Substitutions in a nanobody directed against archaeal Rpo11

The target is the archaeal DNA-directed RNA polymerase subunit Rpo11: MELRVLEYTGKKLKFQILGEDHTFANILRKELWQDKNTKLAGYNLEHSLITAPNFVLETDGKDAKDVMEKAIQRLKKLNENLLTNLKKLF

Starting nanobody, numbered sequentially along the chain: QVQLVESGGGLVQAGGSLRLSCTASGRISDNFAMAWFRQAPGKEREFLATVQLRDDDTYYMDSVKGRFTISRDKGKNTVYLQMDSLKPEDTAVYYCTAIDREEGEPQYWGQGTQVTVSS

All structures and binding effects described here are computed, not measured.

(1) Should Q52G and E102D be adopted, the target is predicted to be held more weakly. In the parent sequence, Q52 in CDR2 hydrogen-bonds to the backbone of target K39, and E102 in CDR3 makes a backbone hydrogen bond with target Q34. Glycine removes a polar side chain, while aspartate shortens an acidic one. The mutant cannot be placed reliably on the target, and the two effects are not separable here.

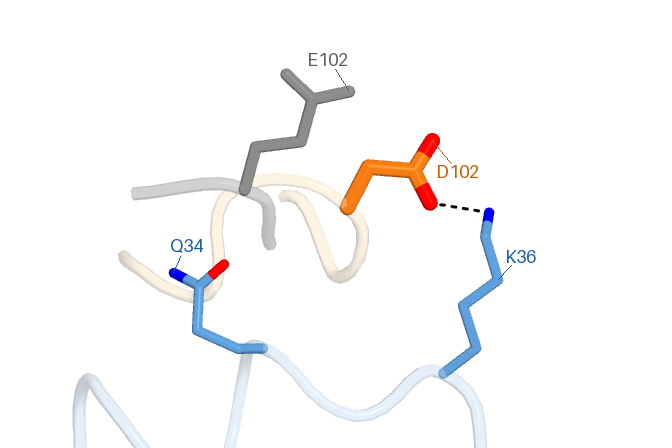
E102D near target Q34 and K36, with the old side chain gray, the new one orange and target residues blue. Here and below, any dashes link polar atoms that lie close in one sampled model; the text counts only contacts that most of the models share.

(2) Against the target, Y59D with G104P makes for a worse predicted binder. Y59 in CDR2 rests against target K39 and L40, whereas G104 in CDR3 only grazes target R29, K30, W33 and Q34. No dependable complex emerges. Losing the aromatic surface or stiffening the loop with proline could each be responsible.

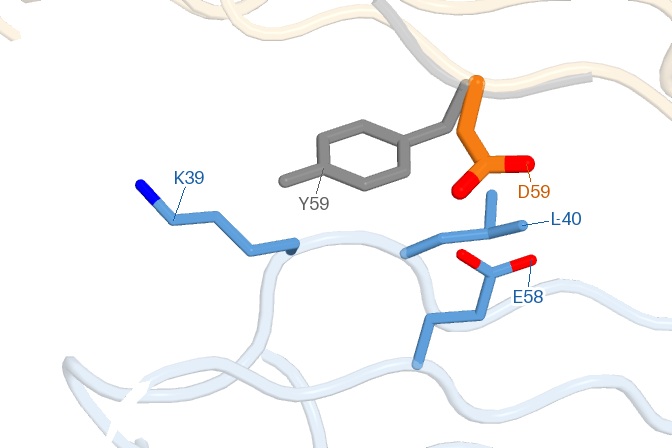
Y59D beside target K39, L40 and E58, with the mutant overlaid on the parent's pose.

(3) G104M alone reduces predicted binding. It puts a long, flexible nonpolar side chain where glycine just brushes the target helix carrying K30 and Q34. The mutant's position on the target is uncertain, so contacts cannot explain the decline.

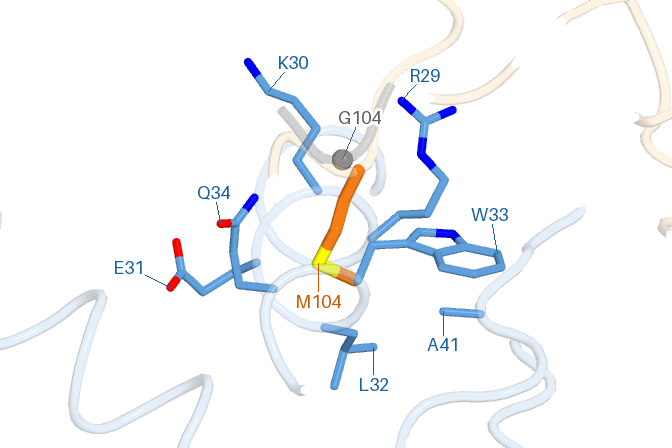
G104M and target residues R29 to Q34, overlaid on the parent's pose.

(4) The Y59D, E105Q mutant is expected to bind worse and is dropped. It gives up the ring that lies on target K39 and L40, and neutralizes CDR3 residue E105, which leans on target K30 and forms a salt bridge with it. Either loss could matter, and no trustworthy arrangement is obtained.

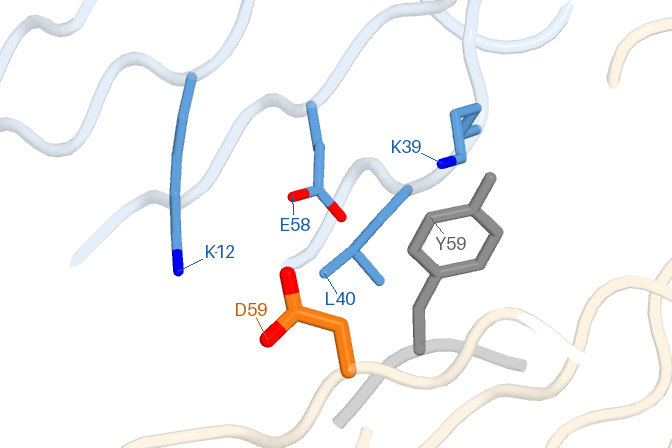
Y59D with target K12, K39, L40 and E58.

(5) With E102D alone, the target should be held about as tightly, by prediction, and the parent sequence stays. The parent's bond to target Q34 involves backbone, and aspartate preserves the charge, although the mutant's placement is uncertain. This points to Q52G as the likelier liability in mutant 1.

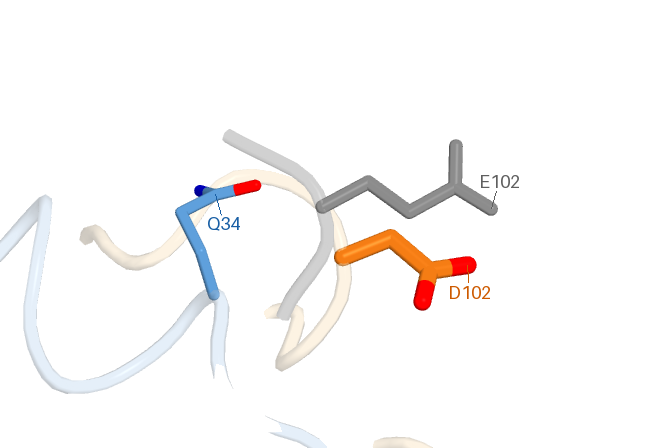
E102D next to target Q34.

(6) E102S makes for a poorer binder in the calculations. Serine is small and uncharged, and the bond to target Q34 cannot be assessed because no reliable complex forms in the model. Since aspartate is tolerated, negative charge may be useful here, though no salt bridge supports that inference.

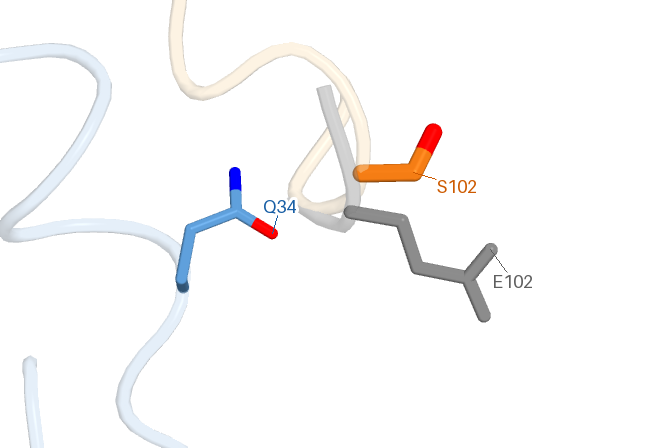
E102S next to target Q34.

(7) Together, Y59F and G104M lower predicted binding. Phenylalanine retains the ring that meets target K39 and L40 but lacks the hydroxyl, and methionine again adds bulk near target K30. The binding geometry is unresolved. Because G104M is unfavorable by itself, little can be concluded about the hydroxyl.

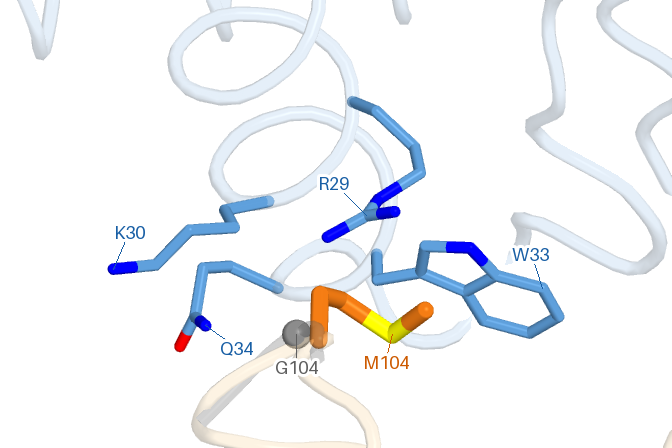
G104M near target R29, K30, W33 and Q34, overlaid on the parent's pose.

(8) The G104M, Q107D mutant is predicted to bind better and becomes the parent sequence. Q107 in CDR3 has no persistent partner, but D107 forms salt bridges with target R29 and K30, and M104 now lies against target K30, E31 and Q34. Binder A33 and T50 gain contact with target W33, and binder Y59 reaches target E58, while the bond from E102 to target Q34 and the salt bridge from E105 to target K30 disappear. Comparison with mutant 3 suggests that D107 anchors the loop so that methionine can be accommodated. Whether methionine itself helps is untested.

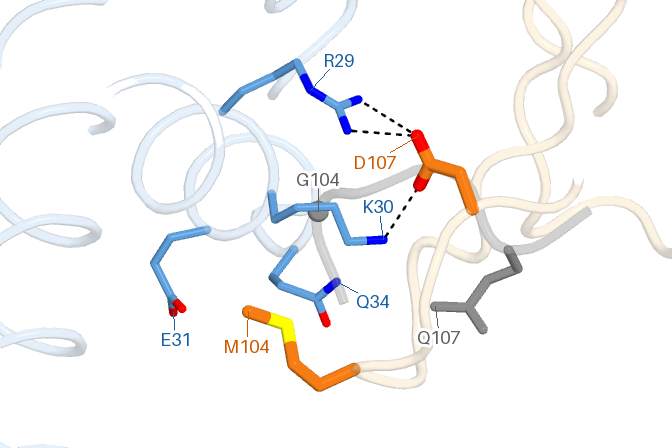
G104M and Q107D with target R29, K30, E31 and Q34, the earlier binder overlaid on the new pose.

(9) Should P106K be adopted, the target is expected to be held far more weakly. P106 in CDR3 makes only glancing contact with target K30, yet the mutant has no well-defined placement. Proline may shape the loop beside D107, and lysine also brings positive charge toward a basic patch.

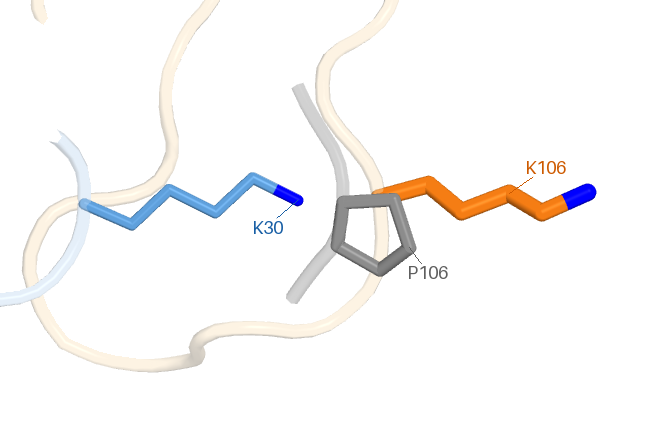
P106K near target K30.

(10) On the new parent sequence, E102D makes for an essentially unchanged predicted binder and is not retained. E102 now merely skims target Q34, and D102 has no lasting contact, consistent with a peripheral position. Binder Y59 loses its contact with target E58, and binder K65 leaves the like-charged target K12, changes that may offset each other.

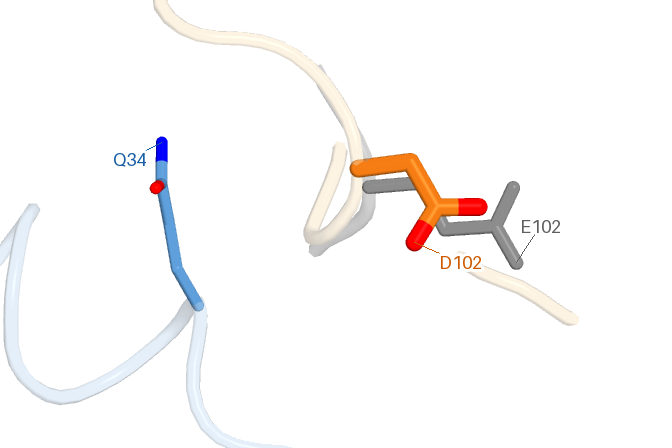
E102D and target Q34.

(11) Q52D greatly boosts predicted binding and is carried into the parent sequence. Glutamine touches target W33 and hydrogen-bonds to the backbone of target K39, whereas aspartate sits against K39 and forms a salt bridge with it. Binder T50 takes up a bond to the K39 backbone while leaving target L40, binder R54 bonds to the backbone of target K36, and binder F47 gains target A41. A short acid appears to suit this lysine, which binder D55 and D57 also engage, and may let CDR2 settle more closely.

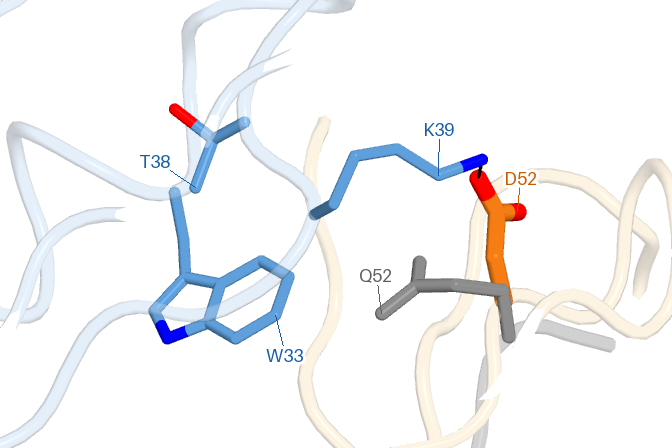
Q52D with target W33, T38 and K39.

(12) The Y59H, R101Y mutant binds far worse in the model and is discarded. Y59 spans target K39, L40 and E58, and R101 in CDR3 lies on target W33 while hydrogen-bonding to the backbone of target D35 and T38. Histidine offers a smaller ring, and tyrosine lacks arginine's charge and multiple hydrogen-bond donors. No credible complex is available to distinguish these costs.

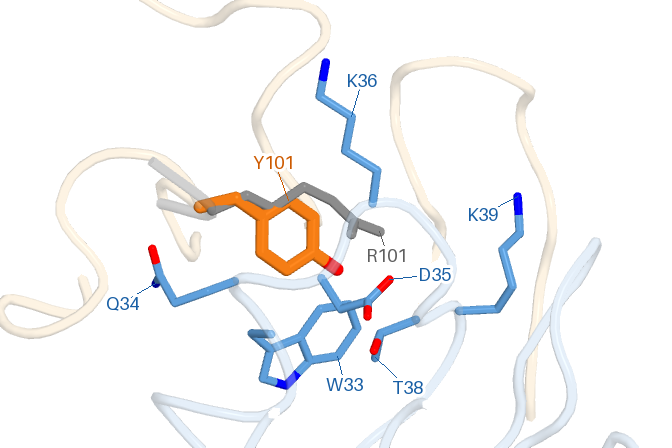
R101Y among target W33, D35, T38 and their neighbors, overlaid on the parent's pose.

(13) With Y59V and P106M, the target is predicted to be held much more weakly. Valine keeps target L40 and E58 but no longer reaches K39, and methionine loses proline's light touch on target K30. Binder E105 and D107 also lose their backbone hydrogen bond and salt bridge, respectively, to K30. Relief of the like-charge approach between binder D57 and target D60 evidently does not compensate. A disturbed CDR3 would fit mutant 9, but the shorter side chain at 59 may also contribute.

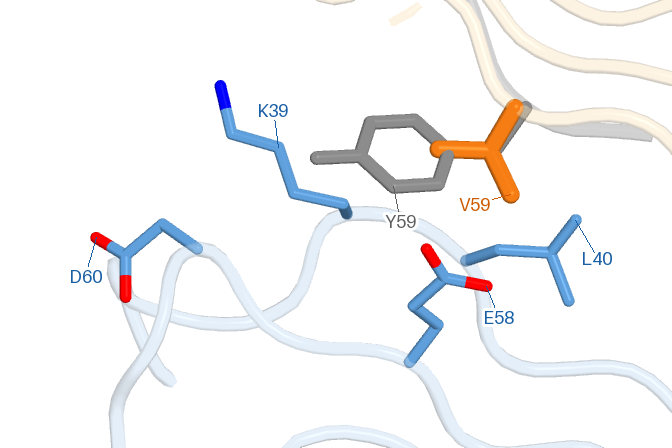
Y59V with target K39, L40, E58 and D60.

(14) Against the target, D107K makes for a far worse predicted binder. The aspartate that pairs with target R29 and K30 becomes a residue of their own charge, and the nanobody no longer finds a convincing position. Lost attraction and added repulsion are both plausible causes.

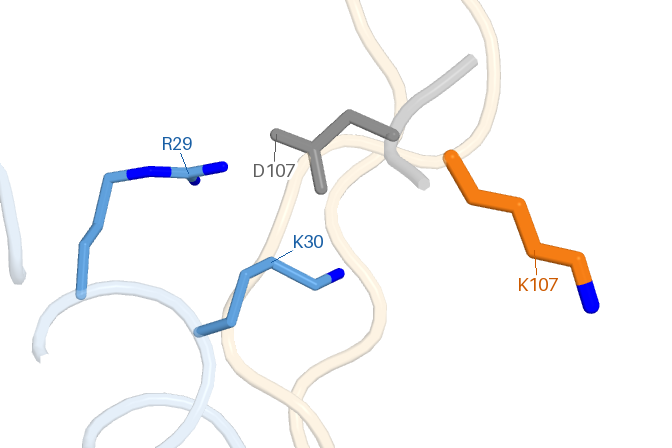
D107K facing target R29 and K30, overlaid on the parent's pose.

(15) The combination of D57A and E103S sharply reduces computed binding. D57 in CDR2 contacts target K39 and pairs with its charge, despite lying near the acidic target D60; alanine has no stable partner. In CDR3, S103 gains a backbone hydrogen bond with target Q34, where E103 only grazes K30 and Q34. Binder F47, T50 and M61 lose their links to target A41, the K39 backbone and L40, respectively. Loosening around K39 is a likely explanation, although neither substitution is tested alone.

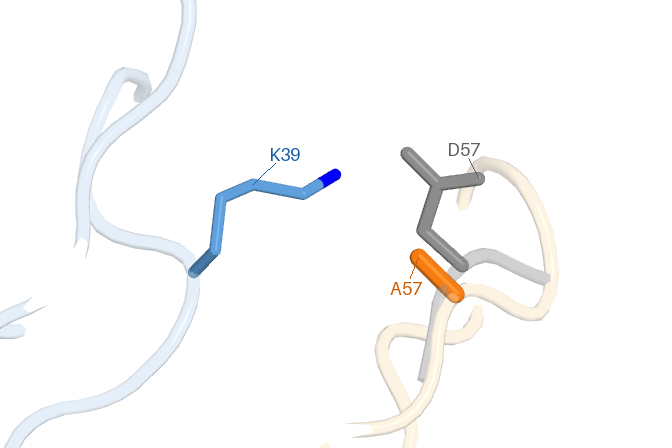
D57A beside target K39.

(16) The D107T mutant is predicted to bind far worse and is set aside. Threonine is small and polar but cannot form aspartate's salt bridges with target R29 and K30, and the modelled placement is unreliable. Since a neutral residue also does poorly, the missing negative charge seems sufficient to cause the decline.

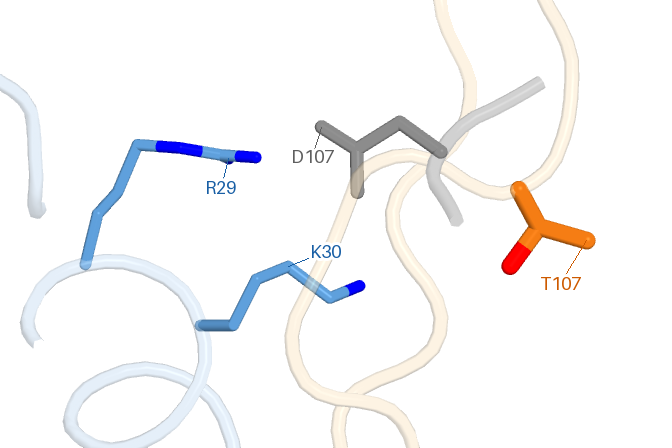
D107T facing target R29 and K30, overlaid on the parent's pose.

(17) Should R54E and E102L be adopted, the target is expected to be held far more weakly. R54 in CDR2 hydrogen-bonds to the backbone of target K36, though it sits near the like-charged target K39. Neither E54 nor L102, which replaces a slight contact with target Q34, engages the target steadily, and binder D57 loses both its packing and its salt bridge with K39. Another acid may disturb the already acidic CDR2, but losing the charge at 102 could contribute too.

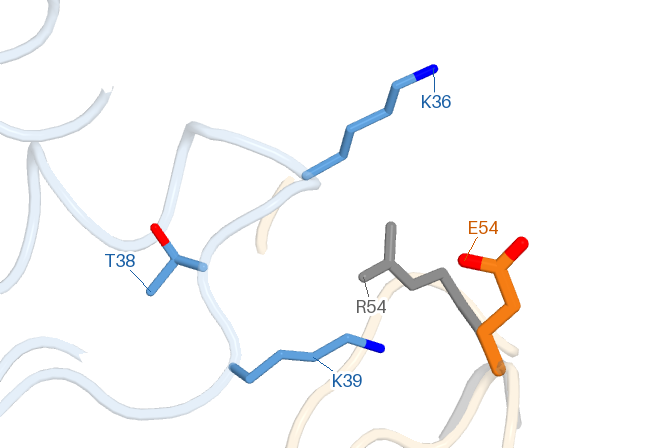
R54E near target K36, T38 and K39.

The best design is mutant 11, which carries Q52D, G104M and Q107D. It is predicted to bind far better than the starting nanobody, with a confidently modelled interface.

Its sequence is: QVQLVESGGGLVQAGGSLRLSCTASGRISDNFAMAWFRQAPGKEREFLATVDLRDDDTYYMDSVKGRFTISRDKGKNTVYLQMDSLKPEDTAVYYCTAIDREEMEPDYWGQGTQVTVSS

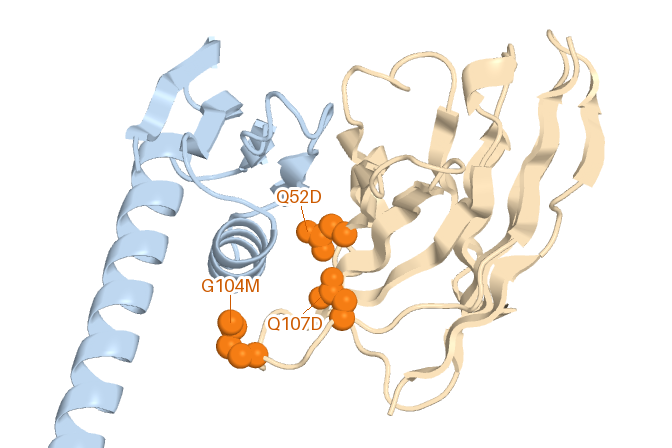
The final complex, with the target pale blue, the binder pale orange and side chains that differ from the start as orange spheres.

The predictions favor acidic side chains facing two basic sites on the target. Aspartate at binder position 107 pairs with helical R29 and K30, and aspartate at 52 joins D55 and D57 around loop residue K39. These choices at 52 and 107 have the clearest support. Methionine at 104 lies on target K30 and Q34, but is favorable only in designs that also carry D107.

The modelled interface also relies on nonpolar contact and backbone hydrogen bonds. Binder A33, T50, I99 and R101 surround target W33, while Y59 and framework residues F47 and M61 cover the strand surface around target L40. Binder T50, R54 and R101 bond to the target backbone between D35 and K39, and framework D62 pairs with target K12 and K14. The predictions favor retaining Y59, R54, D57 and R101, although each is changed only alongside another substitution, and the framework contacts are untested.

They disfavor neutral or positive residues at 107, replacement of P106, and probably glycine at 52 or loss of the acid at 102. Added negative charge appears most useful where it directly meets a target lysine or arginine.